Nanobody mutations at the surface of a DUF4286 protein

The target is a DUF4286 domain-containing protein from Mycobacteriaceae.

Target sequence: MARGIIYLETRPVSPDRVDEYHKWYNDIHLAEICSVDGIVSARRFAPTDGEGPFIAIYELECDDLDAVVDRLGELGRSGKMSSLELLDMQTPPIPKVYREIGSYQK

Starting nanobody, numbered sequentially along the chain: EVQLVESGGGVVQPGGSLRLSCAASGFSLKHTPMYWYRQAAGIERELIASIILDWIIGYVDSVKGRFTISRDNSENTMYLQMNSLRAEDTGLYYCAALRDRNGVEDEYWGQGTLVTVSS

Co-folded model of the target and the binder:
Amino acid sequence: MARGIIYLETRPVSPDRVDEYHKWYNDIHLAEICSVDGIVSARRFAPTDGEGPFIAIYELECDDLDAVVDRLGELGRSGKMSSLELLDMQTPPIPKVYREIGSYQK
Amino acid sequence: EVQLVESGGGVVQPGGSLRLSCAASGFSLKHTPMYWYRQAAGIERELIASIILDWIIGYVDSVKGRFTISRDNSENTMYLQMNSLRAEDTGLYYCAALRDRNGVEDEYWGQGTLVTVSS
């Protein structure tokens, strides 16, 4: 069993659609991504005191993390996900995949 | 050595179609963000399509509904299907890859393939 994350920075398509973007992301998009076997949860983060992209972190648990990424790609190609029209695609989001290599819990 | 080689450009009439190919070598494109850019004479390159993990697929408004980006991981090749071509689509088309190696992001570019849409 391997653990990892998908780290992703996104921005709303425009300033006047920020509320739509958050609502769609939180109410629809996270659940669509987490429907993929091996993606077990998701969290989103806003900057604490400034401008910047919003972060999504998807927690992965699977024997083969590459297979999880492949299944996400299949979902993307299937046409079953909701539109990404609320994302700023002028600077396209770039997901990064990381394998857990250490942990600590207080 | 990382290389990107575009092909499939040519001369076509308005309303016609072309399929561009971008063959990658020296890396696997499977999980690499890949892009198509175009450059008309006297204008800066513009991003026109992106495919990232096959999940994040984006197009600029001027090509939405007419162009389709895709890839074949077994052939390590990305494609751009261009339909309903217009004169303003004329330009040099580049593929690009964004690779992350140990926290260092590098951009790789092909040499381009020319598309001419003329009556």
């Amino acid at each position: 069993m391997a653990r990892g994350i998908i780290y992703l920075e996104t921005r709303p398509v425009s300033p006047d659609r920020v509320d739509e973007y958050h609502k769609w992301y939180n109410d629809i998009h996270l659940a669509e991504i987490c429907s993929v076997d091996g993606i077990v949860s998701a969290r989103r983060f806003a900057p604490t005191d400034g401008e910047g992209p919003f972060i999504a972190i998807y927690e992965l648990e699977c024997d083969d993390l590459d297979a999880v990424v492949d299944r996400l790609g299949e979902l993307g190609r299937s046409g079953k996900m909701s539109s990404l029209e609320l994302l700023d695609m002028q600077t396209p989001p770039i997901p990064k995949v990381y394998r857990e290599i250490g942990s600590y819990q207080k | 050595e990382v290389q990107l080689v575009e092909s499939g450009g040519g001369v076509v009439q308005p309303g016609g179609s072309l399929r561009l190919s971008c063959a990658a070598s020296g890396f696997s494109l499977k999980h690499t963000p890949m892009y198509w850019y175009r450059q008309a004479a006297g204008i800066e390159r513009e991003l026109i399509a992106s495919i990232i993990l096959d999940w994040i697929i984006g197009y600029v408004d001027s090509v939405k509904g007419r162009f389709t980006i895709s890839r074949d991981n077994s052939e390590n090749t990305m494609y751009l299907q261009m339909n309903s071509l217009r004169a303003e689509d004329t330009g040099l088309y580049y593929c690009a890859a964004l690779r992350d190696r140990n926290g260092v992001e590098d951009e790789y570019w092909g040499q381009g393939t020319l598309v001419t849409v003329s009556s």

None of these binders has been made or assayed, so every structure and binding effect is a computed prediction.

Round 1. What does H31K, in the binder's CDR1, do to the starting design?

Prediction: The modelled interaction gets stronger. H31 lies against target D66 and V69 and hydrogen bonds to D70, whereas lysine trades these contacts for a salt bridge to D66. A full positive charge probably suits this acidic helix, even though binder L98 loses its packing with target I94. This variant becomes the parent, the design on which further mutations are made and judged.

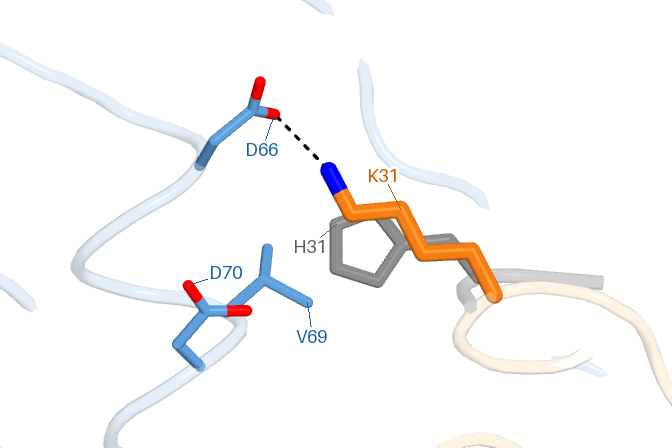
H31K beside target D66, V69 and D70, with the old side chain gray, the new one orange and target residues blue. In every panel, a dashed line is a polar contact in that particular model; the text follows the consensus of the predictions, so the two can differ.

Round 2. How does the parent respond to I52P in CDR2?

Prediction: The variant underperforms in silico. Isoleucine rests on target I94 and P95, while proline meets P93 instead. The ring reaches less far and constrains the binder's backbone, either of which could account for the loss. I52 stays.

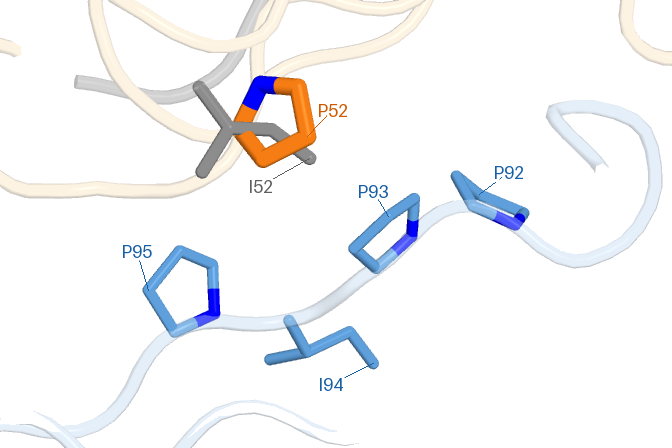
I52P next to the target loop from P92 to P95.

Round 3. What follows from the CDR2 mutation D54Q?

Prediction: It is predicted to bind far worse and is dropped. D54 lies against target G73 and R77 and forms a salt bridge with the arginine. Neutral glutamine still touches G73 but offers R77 only a hydrogen bond. Nearby packing also changes, with binder W55 leaving target P95, but the lost charge pair is a likely cause.

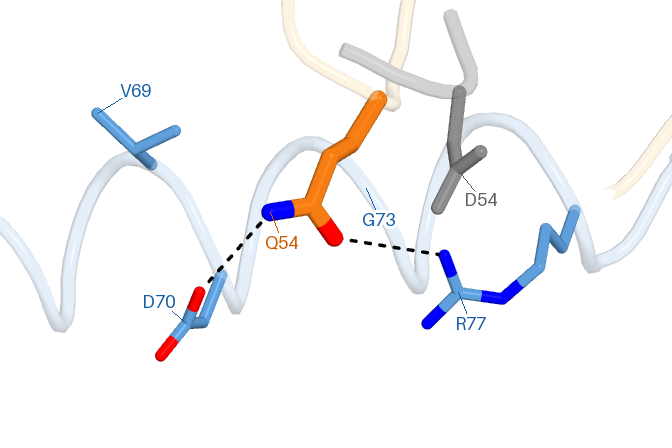
D54Q with target V69, D70, G73 and R77.

Round 4. How does Y35S+D54E, spanning CDR1 and CDR2, compare with the parent?

Prediction: The modelled interaction gets weaker. Binder Y35 only grazes target P92 and I94, and serine makes no lasting contact. E54 keeps aspartate's contacts with target G73 and R77, salt bridge included. The contacts therefore explain little, and neither mutation can be blamed alone. Both are left behind.

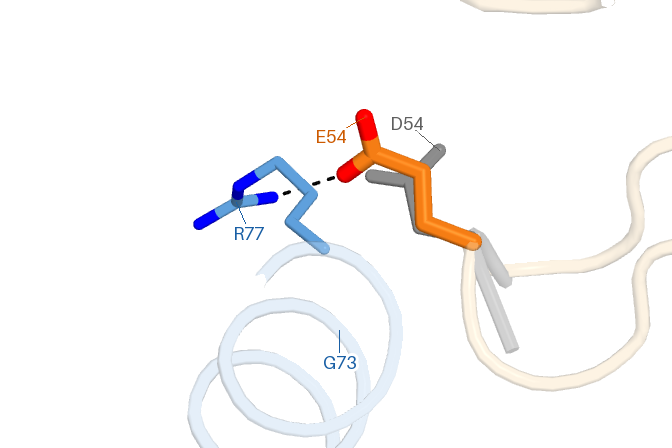
D54E with target G73 and R77.

Round 5. What happens with K31R+L53A, in CDR1 and CDR2 respectively?

Prediction: The pair outperforms the parent in silico. Where lysine pairs only with target D66, arginine forms salt bridges to D66 and D70, hydrogen bonds to the D66 backbone and leans on V69. Its broad guanidinium group is well shaped for engaging several oxygens at once. Alanine gives up leucine's packing against target V69 and P95, just brushing the latter, while binder W55 gains contact with V69. The smaller residue may leave room for its neighbours, though the two effects are not separated. Both mutations enter the parent.

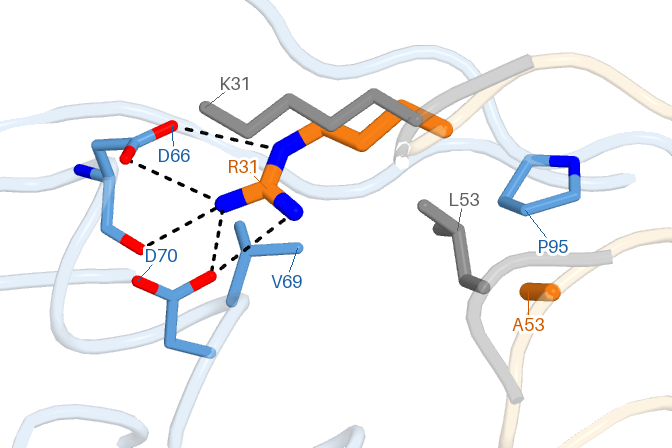
K31R+L53A with target D66, V69, D70 and P95.

Round 6. W55Y exchanges one aromatic side chain for another in CDR2. What is the effect?

Prediction: Binding is predicted to be much worse. Tryptophan sits against target V69, L72 and P95. Tyrosine keeps L72 and P95 and reaches I33 and M81 in place of V69, while binder D54 loses its packing against target R77. A smaller ring with a polar hydroxyl may fill this hydrophobic patch less well, despite its new neighbours. The parent keeps W55.

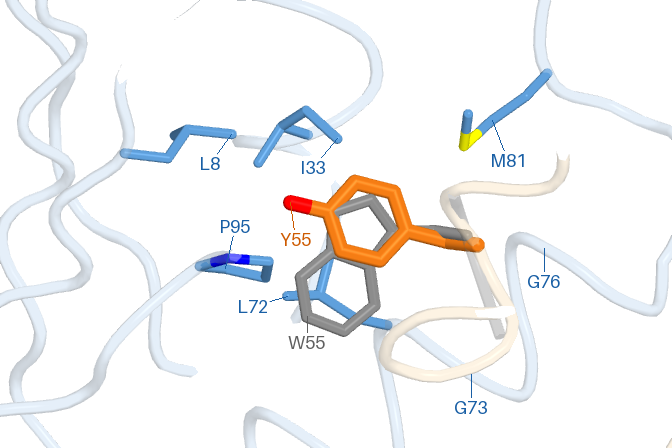
W55Y among target residues including I33, L72, M81 and P95.

Round 7. How does R31Y in CDR1 fare?

Prediction: It underperforms in silico and is set aside. Tyrosine finds no stable partner, so arginine's salt bridges to target D66 and D70, its backbone hydrogen bond and its contact with V69 all disappear. A bulky neutral ring seems a poor match for this acidic surface.

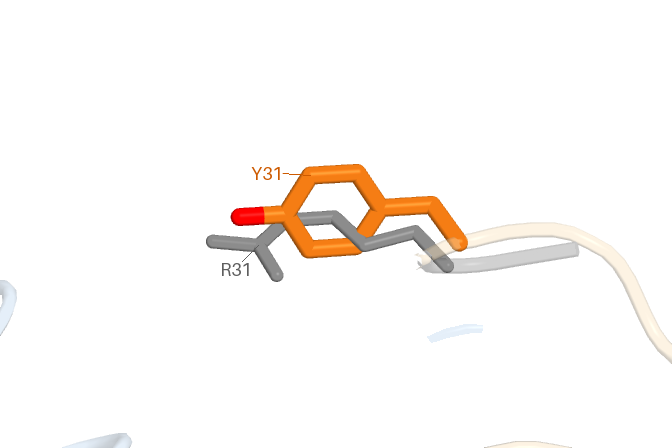
R31Y, with the parent overlaid on the new pose.

Round 8. What does T32V do in CDR1?

Prediction: The modelled interaction is essentially unchanged. Neither threonine nor the similarly shaped valine holds a contact with the target, which fits the result. Binder R31 gains packing against target D66 as binder W55 loses it against target V69. The parent retains T32.

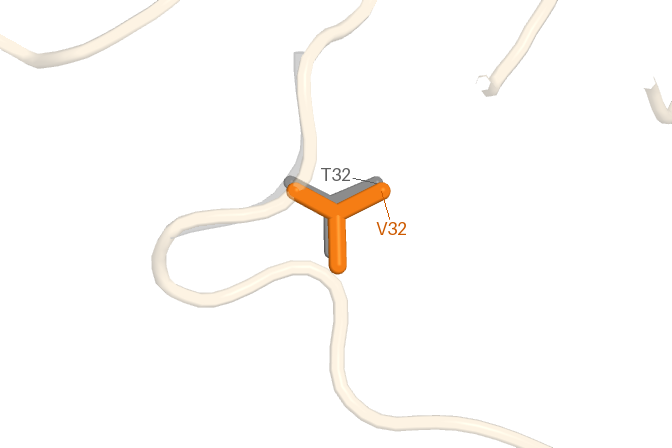
T32V, with no target residue near enough to draw.

Round 9. G58A adds a methyl group in CDR2. How does the variant compare?

Prediction: It performs about level with the parent in silico. Glycine hardly reaches target M89, and alanine settles against it, but this added contact brings no evident benefit. G58 remains.

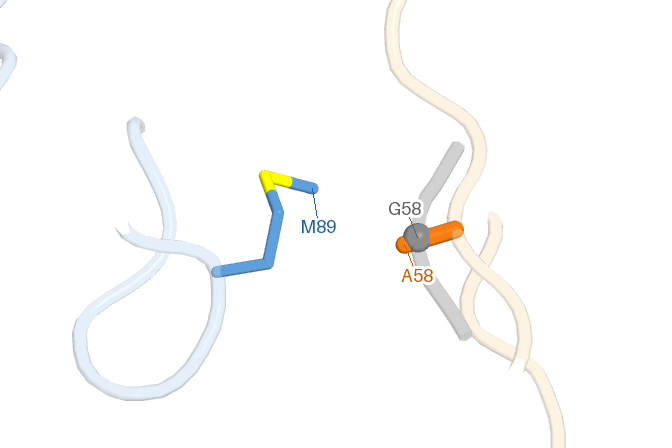
G58A beside target M89.

Round 10. What comes of K30I+W55M, in CDR1 and CDR2?

Prediction: The modelled interaction gets far weaker. Isoleucine loses lysine's salt bridge to target D70 and supplies nothing in return. Methionine touches target V69, L72 and P95, as tryptophan does, and adds V97, but the binder shifts on the target and its R31 no longer pairs with target D66. Lost charge and the loss of a broad, rigid ring may both contribute. Neither mutation is kept.

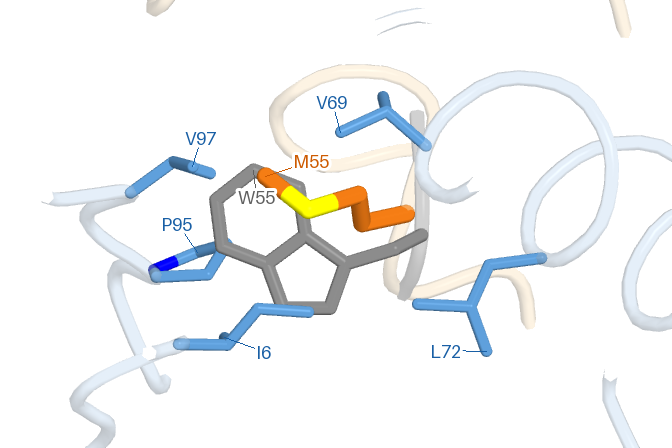
W55M with target I6, V69, L72, P95 and V97, the parent overlaid on the new pose.

Round 11. R31H+I52P+N102R places one mutation in each CDR. What is the net effect?

Prediction: The variant is predicted to bind about as well as the parent. Histidine replaces arginine's salt bridges with hydrogen bonds to target D66 and D70 and still meets V69. At binder position 52, packing moves from target P92 and I94 to P93 and I94, while position 102 has no lasting contact before or after. Binder L47 and S50 pick up target P92, which may offset the lost salt bridges. I52P alone underperforms in round 2, so its surroundings appear to matter. The parent stands.

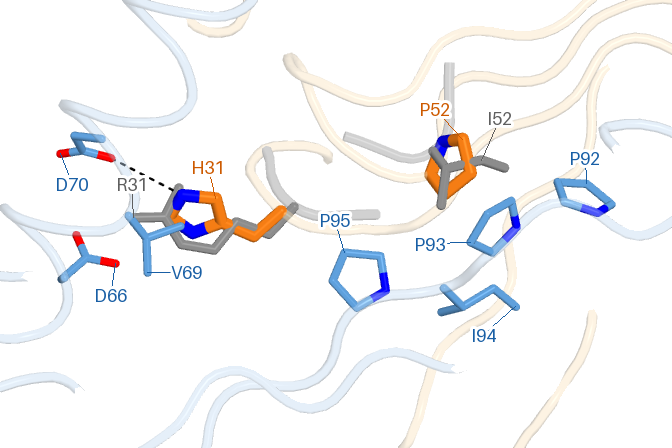
R31H+I52P with target D66, V69, D70 and P92 to P95.

Round 12. What is the effect of A53K in CDR2?

Prediction: It underperforms by a wide margin in silico. Lysine presses against target P95, which alanine only skims, but binder R31 loses its salt bridge to target D66 and binder W55 comes away from target V69. A long, charged side chain on this nonpolar spot plausibly disturbs both neighbours. New contacts around target Q90 and P92 do not make up the difference, and A53 stays.

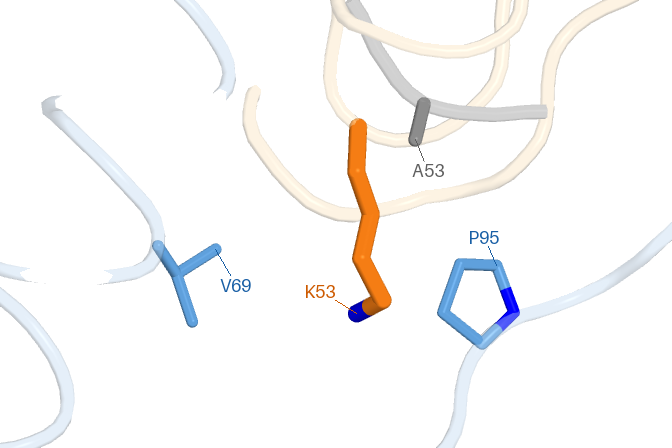
A53K with target V69 and P95.

Round 13. How does I52T+N102R+D106I, with one mutation in CDR2 and two in CDR3, turn out?

Prediction: It is predicted to bind better. Threonine gives up isoleucine's contact with target P92, keeps I94 and adds a hydrogen bond to the P93 backbone. Binder L47 and S50 now rest on target P92, and binder A53 on target P95, although binder I56 leaves target M89. Neither CDR3 position holds a contact before or after. The hydrogen bond is an appealing explanation, but the CDR3 mutations also make the binder more positive, and no variant isolates I52T. All three pass into the parent.

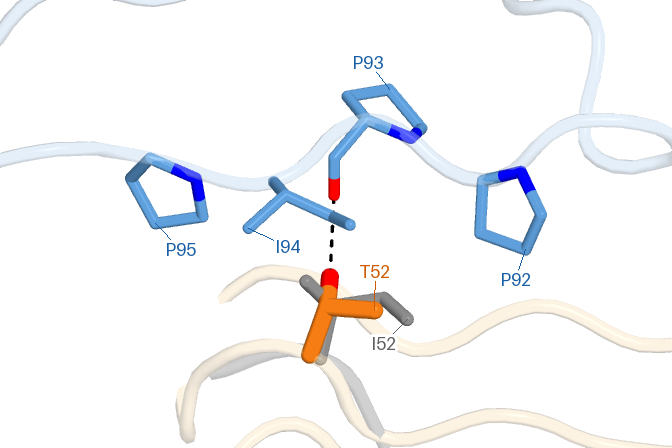
I52T next to target P92, P93, I94 and P95.

Round 14. What does R31M+S50I+G58I, across CDR1 and CDR2, do to this parent?

Prediction: The modelled interaction becomes much weaker. Methionine touches target V69 and P95 but cannot reproduce arginine's salt bridges to D66 and D70. Both new isoleucines lie against target M89, with I50 also keeping serine's contact with target P92. Binder E105 meanwhile loses its salt bridge to target K96. Added hydrophobic contact apparently fails to repay the lost charge pairs, though individual shares are unknown. The set is discarded.

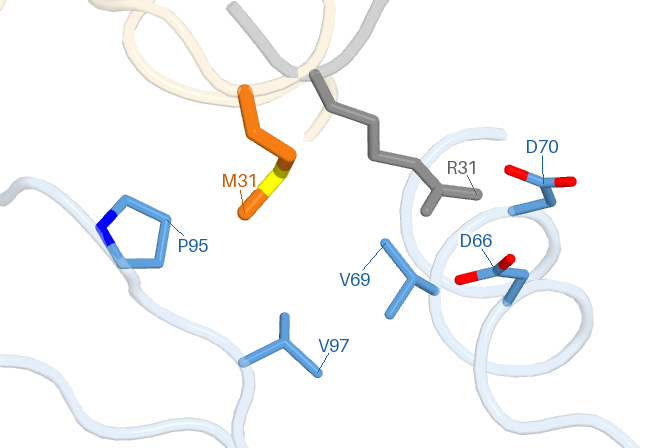
R31M with target D66, V69, D70, P95 and V97.

Round 15. Y35F removes a hydroxyl from CDR1. What follows?

Prediction: Predicted binding stays about the same. Tyrosine lightly touches target P92 and I94, and phenylalanine sits more fully against P92. The hydroxyl seems dispensable, but its removal offers no clear gain, so Y35 is retained.

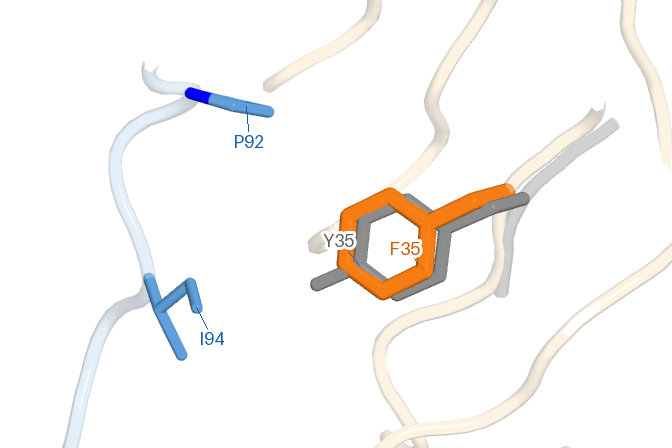
Y35F with target P92 and I94.

Round 16. How does W55I+G58Y+L98K, in CDR2 and CDR3, compare?

Prediction: This variant is predicted to bind far worse. Isoleucine meets target G76 and M81 in place of tryptophan's partners, L72 and P95. Tyrosine extends to target M89 and Q90, where glycine scarcely reaches M89, and lysine loses leucine's faint contact with target I94. Binder D54 also loses its packing against target R77. Removing tryptophan is a plausible cause given round 6, but the other mutations may contribute. None is carried forward.

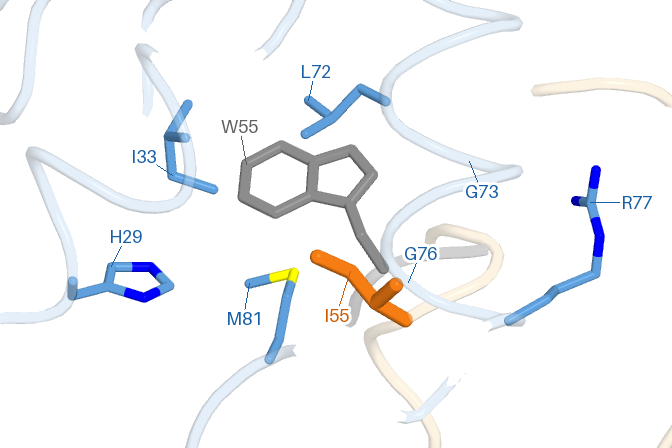
W55I among target residues including L72, G76, R77 and M81.

Round 17. What does G58A in CDR2 do now that the parent carries I52T+N102R+D106I?

Prediction: It underperforms in silico, and glycine stays. As in round 9, alanine firms up a marginal contact with target M89, and this time binder P33 also meets target I94. These contacts do not explain why a mutation that is neutral in one parent is unfavorable in another.

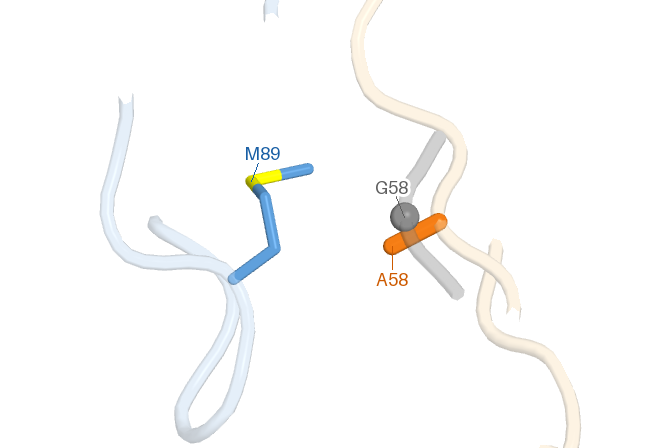
G58A with target M89.

The best design of the series is the round 13 variant. It differs from the start by H31R+I52T+L53A+N102R+D106I and is predicted to bind far better, with a confidently modelled interface.

Its sequence: EVQLVESGGGVVQPGGSLRLSCAASGFSLKRTPMYWYRQAAGIERELIASITADWIIGYVDSVKGRFTISRDNSENTMYLQMNSLRAEDTGLYYCAALRDRRGVEIEYWGQGTLVTVSS

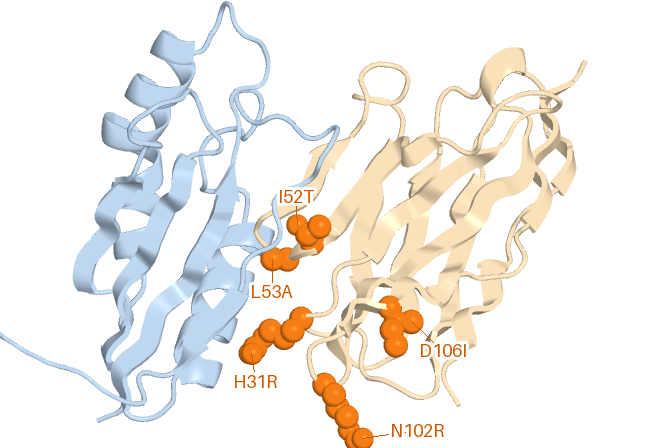
The final complex, with the target pale blue, the binder pale orange and side chains that differ from the start as orange spheres.

Against this target, the predictions favor a hydrophobic CDR2 centre flanked by charge pairs. At the centre, binder W55 covers target L72 and P95, and binder I56 lies against target L8, P93 and P95. Every variant lacking the tryptophan is predicted to bind far worse, although only W55Y tests it alone. Around the centre, the models favor positive residues at binder positions 30 and 31, with lysine facing target D70 and arginine spanning target D66 and D70, and aspartate at binder position 54 facing target R77. Binder E105 pairs with target K96, though neither E105 nor I56 is varied.

Along the target loop from P92 to P95, the best model uses small side chains, binder S50, T52 and A53, supported by framework L47. The threonine offers a hydrogen bond to the target backbone, but both it and the alanine are favored only as parts of combinations. The predictions argue against neutralizing binder position 54, replacing W55, or placing tyrosine at 31, lysine at 53 or proline on its own at 52. They also give no reason to enlarge binder G58, since no variant that packs it more closely against target M89 is predicted to bind better.